# Fitting a nanobody to the strand and helix of a phage tail protein

This site on a phage tail protein posed a mixed chemical problem. An exposed strand offered backbone hydrogen bonds, which demand precise alignment, while a neighbouring helix offered aliphatic and aromatic side chains, which call for a complementary shape. A nanobody had to satisfy both at once. All structures and binding effects described here were computed, not measured.

Target sequence: MATTCRTADGDMLDSLCYHVYGHLLGCVEATLDANPGLADEQQPFRAGLLISFPDMPVVNVEQVRLWD

Starting nanobody: QVQLVESGGGPVEAGGSLRLSCAASGRTDSIYRMAWFRQAPGKEREFLSVLSLRIDMESIADSVKGRFTMSRDPAKITVYLQMNGLKPEDTAVYYCAASKRRYLIPLSSEGAYDDWGQGTQVTVSS

Predicted complex (target, then binder):
Amino acid sequence: MATTCRTADGDMLDSLCYHVYGHLLGCVEATLDANPGLADEQQPFRAGLLISFPDMPVVNVEQVRLWD
Amino acid sequence: QVQLVESGGGPVEAGGSLRLSCAASGRTDSIYRMAWFRQAPGKEREFLSVLSLRIDMESIADSVKGRFTMSRDPAKITVYLQMNGLKPEDTAVYYCAASKRRYLIPLSSEGAYDDWGQGTQVTVSS
Repeated sequence: MATTCRTADGDMLDSLCYHVYGHLLGCVEATLDANPGLADEQQPFRAGLLISFPDMPVVNVEQVRLWD
Repeated sequence: QVQLVESGGGPVEAGGSLRLSCAASGRTDSIYRMAWFRQAPGKEREFLSVLSLRIDMESIADSVKGRFTMSRDPAKITVYLQMNGLKPEDTAVYYCAASKRRYLIPLSSEGAYDDWGQGTQVTVSS
């Protein structure tokens, strides 16, 4: 599965990851690893950045709730 | 409370193209994402593509990447599936689905979607 997002002005990486994956466990780190140079971009993002979202294992809902 | 109606299916020769449409009505302001699935006879529903209505995000299955493209009409809650280079193995009922959820369930899973259309038949002859 190939998932991509084009940023709008004011987007934040954690919010985009949450929209794509439904959680934030390891998602920001994996996404930074998949997108060379993204860690150097200022957040909030400028519009027009293309971000590739790697495939992630399914996260147990009960485990995620324990970390809230 | 969301109704989805697919259209644009039909017979097509191998190598041909079709454009499917899915119009949403009812409580459409609650929809976060819309997706296309298909189901061939005797097989499970297969994820094809999803498009967010809230951010500029899309996802496409590797099996159809480069041949199928999902898009939306910015003026209304309608999504499209442009299918090019059709093959006999693309013969299936094509379903539109909508999600109102922020679930931890993968977007390629049927369980991520709350509302489904009745489907439109696509038949690709050799």

Numbering runs sequentially along each chain rather than following an antibody scheme. At the start, the nanobody's CDR2 loop and adjoining framework paired with the target's backbone at Ala2, Thr4 and Arg6. CDR2 also touched the target's helix at Leu16 and His19, while CDR3 reached target Tyr18, Gly22, Val58 and Val64.

Each mutant was built on the baseline, the best design so far, and compared with it. Replacements are always in the nanobody, and target residues are marked as such.

## Mutant 1

Replacing Tyr32 with Asn in CDR1 was predicted to be tolerated, with little change in rank. The tyrosine had only grazed target His19, and the shorter asparagine made no lasting contact, so there was probably little to lose. The starting design remained the baseline.

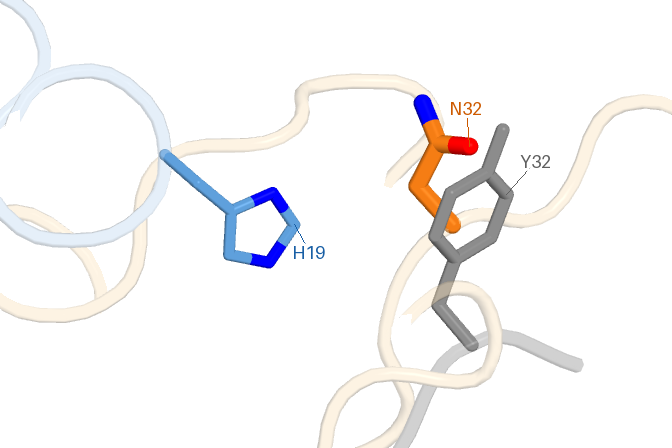
Tyr32 to Asn near target His19, with the old side chain in gray, the new one in orange and the target in blue. These views use one predicted model apiece and draw its polar contacts as dashes; some don't hold up in repeat predictions, and the text doesn't count them.

## Mutant 2

Glu58 to Thr in CDR2, with Pro106 to His in CDR3, ranked about level with the baseline and was not kept. Thr58 preserved the backbone hydrogen bond to target Thr4, which needs no particular side chain, and His106 lay against target Val58 as proline had. Met57 gained target Val20, while Leu104 lost target Gly22 and Val64.

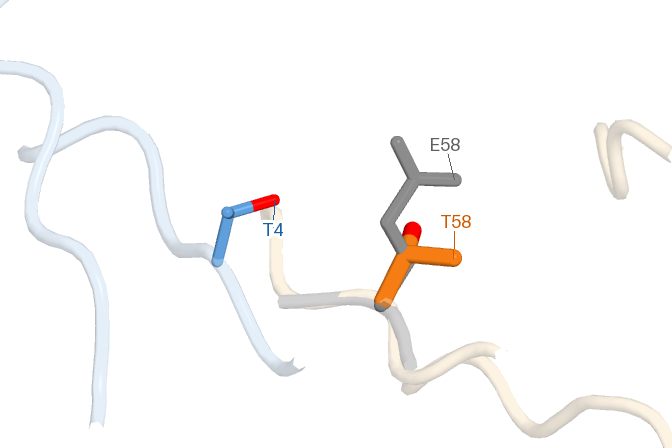
Glu58 to Thr beside target Thr4.

## Mutant 3

With Ser59 to Asp in CDR2 and Arg102 to Tyr in CDR3, computed binding went down sharply. No reliable docking emerged. Ser59 had nestled against target Met1 and Thr3, hydrogen-bonding to the latter, and Arg102 had rested on target Tyr18. Burying a charge beside the strand may have been costly, though either replacement could be responsible.

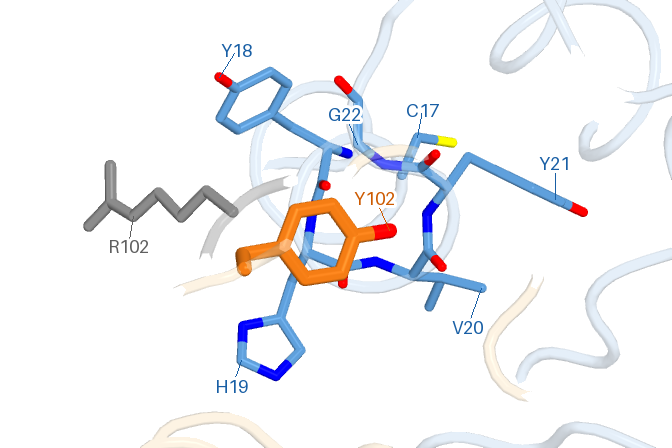
Arg102 to Tyr, laid onto the earlier pose, with target Cys17 through Gly22.

## Mutant 4

Asp56 to Glu in CDR2, plus Leu104 to Ile in CDR3, ranked lower. The longer Glu56 kept its backbone bond and packing with target Arg6 and added a salt bridge to it. Ile104 stayed on target Gly22 but traded target Val64 for His23 and Val59. These contacts do not explain the decline, but a new salt bridge clearly did not guarantee a higher rank.

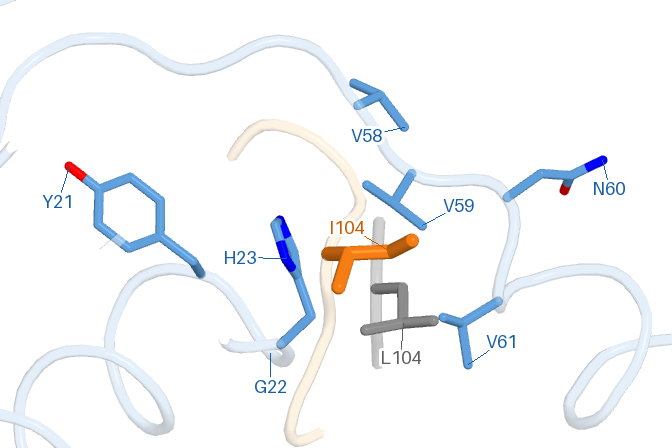
Leu104 to Ile among target residues including Gly22, His23 and Val59.

## Mutant 5

Two CDR2 replacements, Ser52 to Gln and Ser59 to Ile, were predicted to be very damaging. The complex could not be modelled with confidence. The serines had hydrogen-bonded to target His19 and Thr3, respectively. Both newcomers were bulkier, and isoleucine has no hydroxyl, so crowding or lost hydrogen bonds were plausible causes.

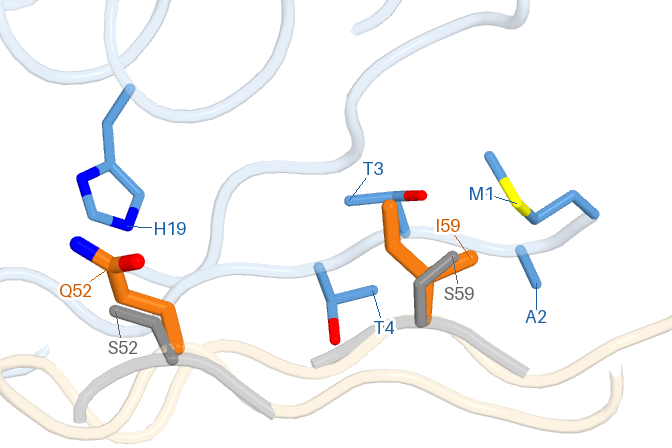
Ser59 to Ile and Ser52 to Gln, laid onto the earlier pose, with target Met1 through Thr4 and His19.

## Mutant 6

Ile55 to Pro in CDR2 was predicted to be advantageous and became the baseline. Proline covered target Leu16 and His19 just as isoleucine had, but the nanobody shifted. Met57 left target Thr3 and gained Leu16, His19 and Val20 on the helix. Proline restricts the backbone, so it may have held CDR2 in a better-fitting shape.

CDR3 also resettled. Leu104 moved from target Gly22 and Val64 to Tyr18, and Arg102 lost its steady contact. Pro106 now lay on target Tyr21 and Gly22, Leu107 made a backbone hydrogen bond with target His19, and Ser108 touched target Met1.

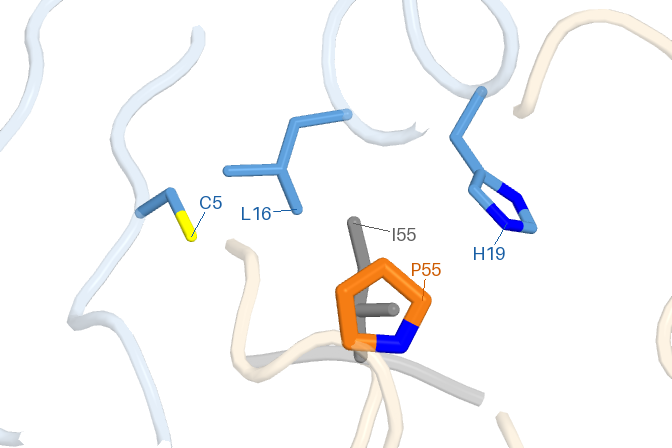
Ile55 to Pro with target Cys5, Leu16 and His19.

## Mutant 7

Arg102 to Thr together with Pro106 to His ranked far lower than the new baseline. Thr102 only brushed target His19, and His106 exchanged proline's packing for glancing contact with target Tyr21 and Val59. Leu104, Leu107 and Ser108 lost their contacts too, suggesting that CDR3 had loosened as a whole.

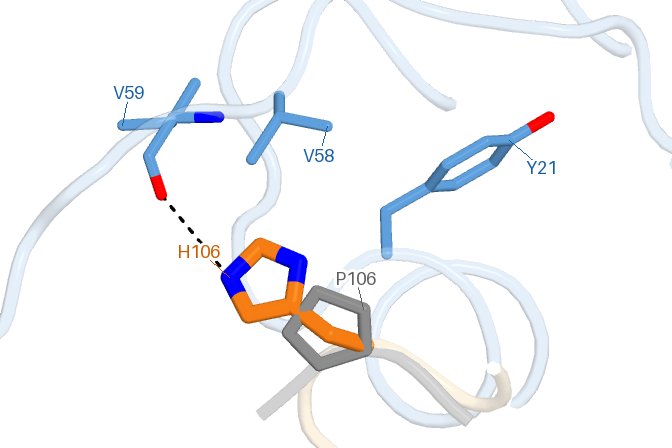
Pro106 to His with target Tyr21, Val58 and Val59, the old binder laid onto the new pose.

## Mutant 8

Computed binding fell steeply for Met57 to Leu combined with Leu107 to Thr in CDR3. Methionine had reached target Cys5, Leu16, His19, Val20 and Phe53, whereas leucine retained only Cys5 and Val20. Thr107 lacked the backbone bond to target His19, and Ser108 left target Met1. Both loops had changed, so neither could be singled out.

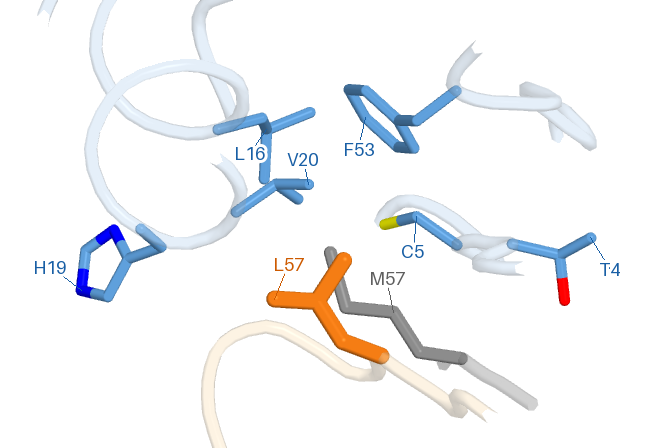
Met57 to Leu among target Cys5, Leu16, His19, Val20 and Phe53.

## Mutant 9

The CDR3 pair Leu104 to His and Ser108 to Arg was predicted to be damaging. His104 stayed on target Tyr18 and added a hydrogen bond to it, while Arg108 stayed on target Met1 and formed a salt bridge with target Asp55. Leu107 gained target Val20, but Phe47 and Ser59 both lost target Met1. Exposed polar bonds compete with water and may not have repaid that lost packing.

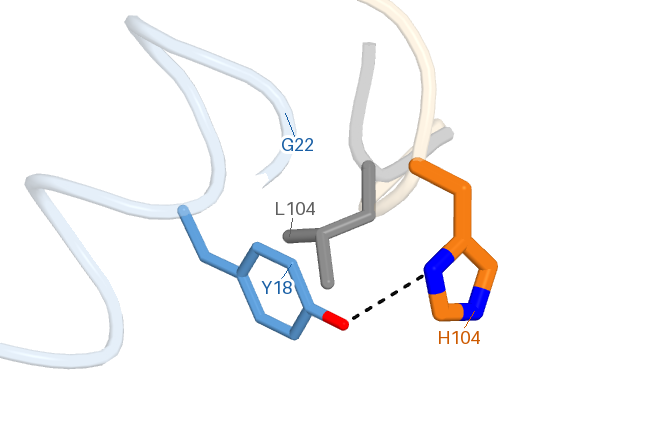
Leu104 to His with target Tyr18 and Gly22, the old binder laid onto the new pose.

## Mutant 10

Ser59 to Leu with Leu104 to Phe ranked far lower. No convincing bound arrangement was found. Leu59 could not supply serine's side-chain hydrogen bond to target Thr3, and Phe104 brought a larger ring to the position facing target Tyr18. Either might have disturbed the fit.

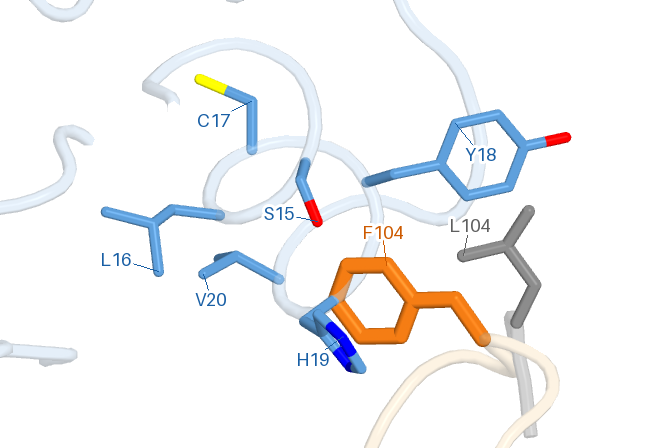
Leu104 to Phe, laid onto the earlier pose, with target Ser15 through Val20.

## Mutant 11

Met57 to Trp and Leu107 to Asn sent computed binding far down. The nanobody's placement became uncertain. A rigid indole may have been too large for the space methionine occupied between the target's strand and helix, while asparagine put a polar group where leucine had sat by target His19.

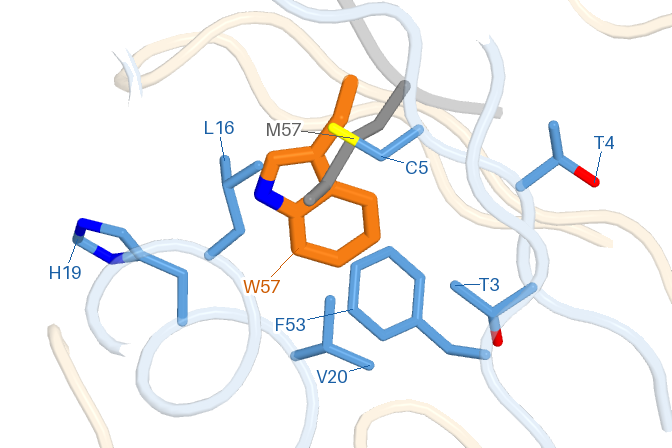
Met57 to Trp with target residues including Cys5, Leu16, Val20 and Phe53.

## Mutant 12

Glu58 to Thr, this time with Pro106 to Asn, was predicted to be strongly damaging. Thr58 again held the backbone bond to target Thr4. Asn106, however, left target Tyr21 and Gly22, and the contacts of Leu104, Leu107 and Ser108 vanished. That pattern pointed to position 106, although it was not changed alone.

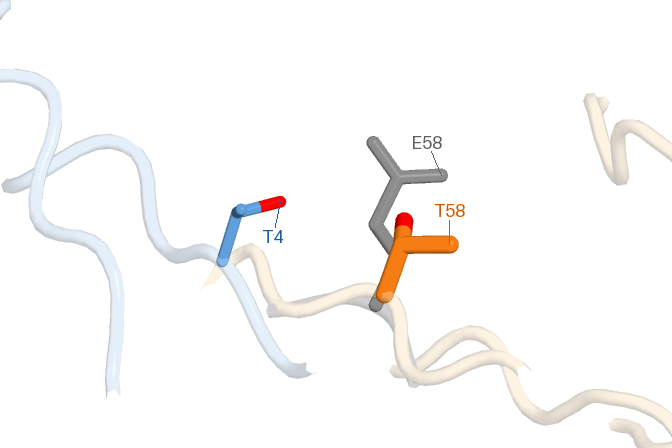
Glu58 to Thr next to target Thr4.

## Mutant 13

Pairing Asp56 to Tyr with Ser59 to Leu gave a much lower rank. There was no dependable model of the complex. Both replacements added bulk along the paired strand, removing a negative charge beside target Arg6 and a hydroxyl beside target Thr3.

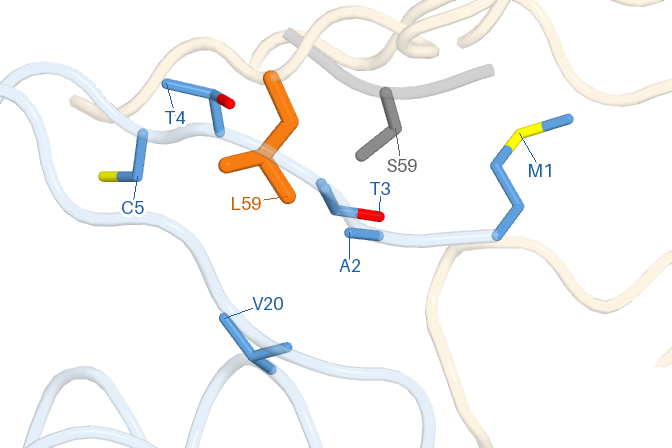
Ser59 to Leu with target Met1 through Cys5 and Val20.

## Mutant 14

Computed binding went down with Pro106 to Phe and Leu107 to Ser. The nanobody shifted, and Phe106 settled on target Val61 instead of Tyr21 and Gly22. Ser107 made no lasting contact, Leu104 left target Tyr18, and Ser108 left target Met1. The new hydrophobic contact apparently could not make up for these losses.

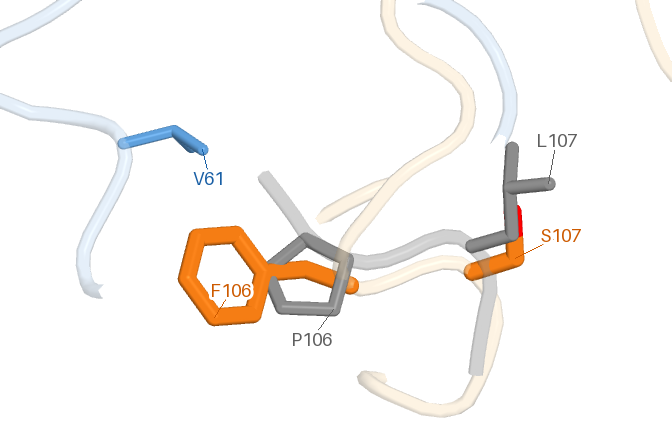
Pro106 to Phe and Leu107 to Ser with target Val61, the old binder laid onto the new pose.

## Mutant 15

On its own, Leu107 to Ser was predicted to be severely damaging. It yielded no trustworthy docking. Leucine's bond to target His19 had used only backbone atoms, which serine shares, so its hydrophobic side chain probably helped position the loop. That would also fit the declines with Thr and Asn here, and Phe106 may have cushioned the loss in mutant 14.

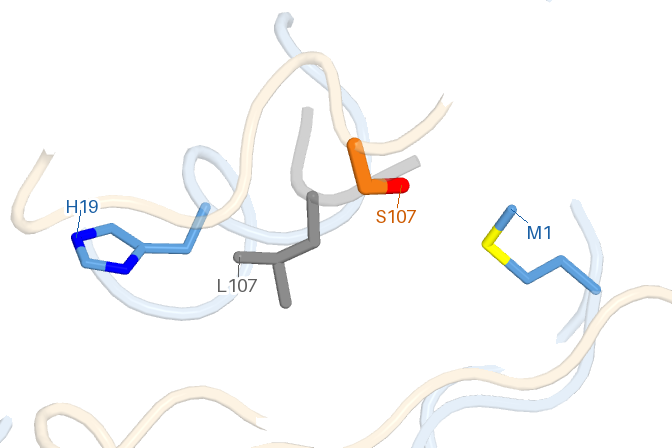
Leu107 to Ser with target Met1 and His19.

## Mutant 16

Glu58 to Leu plus Ser108 to Thr ranked well below the baseline, a large drop. Leu58 maintained the backbone bond to target Thr4, but the nanobody shifted, Thr108 only skimmed target Met1, and Leu107 lost its bond to target His19. Intact pairing at position 58 was evidently not enough.

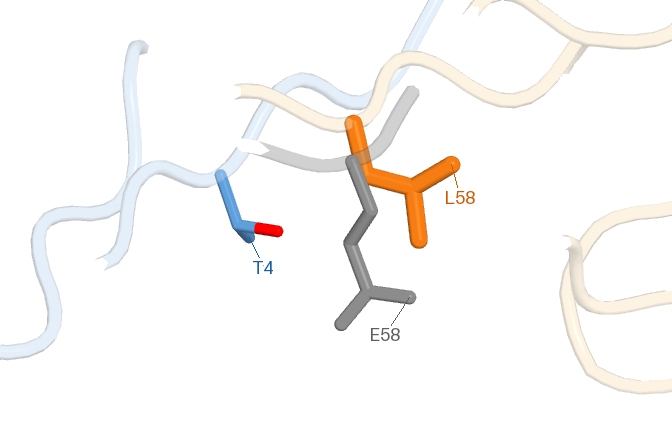
Glu58 to Leu alongside target Thr4.

## Mutant 17

Asp56 to Tyr and Ser59 to Tyr lowered computed binding drastically. Once more, no credible complex formed in the model. Aromatic rings replaced small side chains facing target Arg6 and Thr3. Every mutant that enlarged Ser59 had lost its docking, suggesting a tight space, though each also carried another replacement.

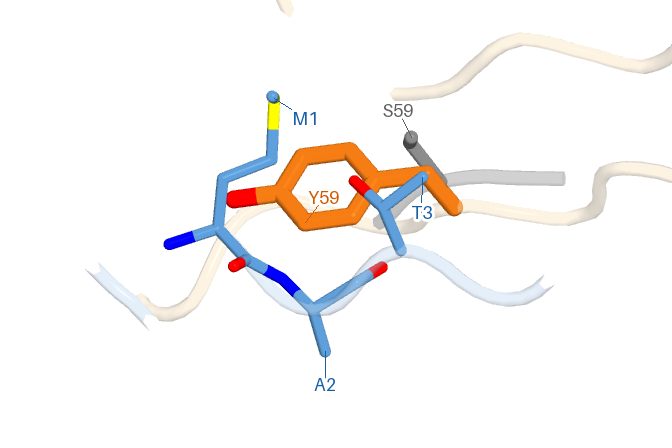
Ser59 to Tyr, laid onto the earlier pose, with target Met1, Ala2 and Thr3.

## Mutant 18

Met57 to Ile with Arg102 to Thr ranked higher, and both were carried forward. Ile57 touched only target Cys5 and Val20, and Thr102, like arginine, had no steady partner. Elsewhere, Arg54 gained a salt bridge with target Asp11, Ser59 gave up target Met1 and bonded to the backbone of target Ala2, and Leu107 moved its backbone bond from target His19 to Val20.

Leu57 had made the same contacts in mutant 8, so packing alone did not explain the gain. Isoleucine's preference for strand conformations may have helped, but neither replacement was isolated.

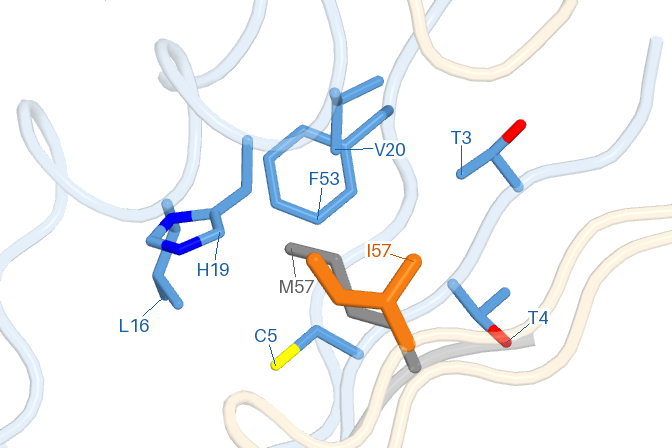
Met57 to Ile with target residues including Cys5, Leu16, His19 and Val20.

## Mutant 19

Tyr103 to Gln and Pro106 to His, both in CDR3, were predicted to be advantageous and were kept. Tyr103 had made no steady contact, and Gln103 just brushed target Gly22. His106 retained proline's packing on target Tyr21, reached target Met1, and formed a backbone hydrogen bond with target Tyr21. Unlike proline, histidine has a backbone NH to donate. Yet it had brought no gain in mutants 2 and 7, so any benefit probably depended on its neighbours.

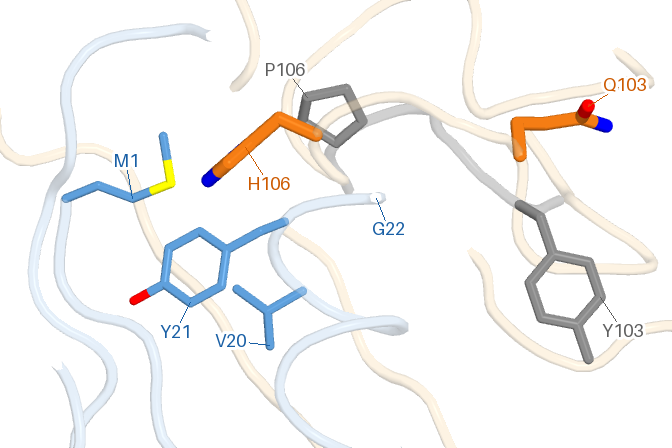
Pro106 to His and Tyr103 to Gln with target Met1, Val20, Tyr21 and Gly22.

## The resulting design

Mutant 19 was the best overall, ranking far higher than the start with a confidently predicted interface. It carried Ile55 to Pro, Met57 to Ile, Arg102 to Thr, Tyr103 to Gln and Pro106 to His. In this model, Thr102 packed against target Tyr18, and both Thr102 and Tyr32 hydrogen-bonded to target His19.

Final nanobody: QVQLVESGGGPVEAGGSLRLSCAASGRTDSIYRMAWFRQAPGKEREFLSVLSLRPDIESIADSVKGRFTMSRDPAKITVYLQMNGLKPEDTAVYYCAASKRTQLIHLSSEGAYDDWGQGTQVTVSS

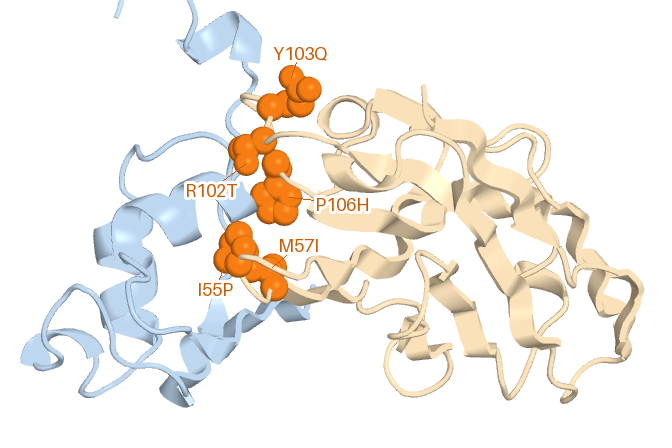
The final complex, with the target in pale blue, the nanobody in pale orange and side chains that differ from the start as orange spheres.

## What this target wants

The predictions favored backbone pairing of nanobody positions 56, 58 and 60 with target Arg6, Thr4 and Ala2, with a small serine at 59 bonding to target Thr3. Beside that strand, they favored proline at 55 over target Leu16 and His19, and isoleucine at 57 against target Cys5 and Val20. Arg54 supplied a charge partner for target Asp11.

In CDR3, the preferred arrangement placed Thr102 and Leu104 on target Tyr18, leucine at 107 on target Val20, and serine at 108 on target Met1. Histidine at 106 suited target Tyr21, but only alongside the other retained replacements.

The predictions argued against larger residues at 59, polar residues at 107, and new salt bridges that came with lost packing. Most of that evidence came from paired replacements, leaving proline at 55 and leucine at 107 as the best-supported individual choices.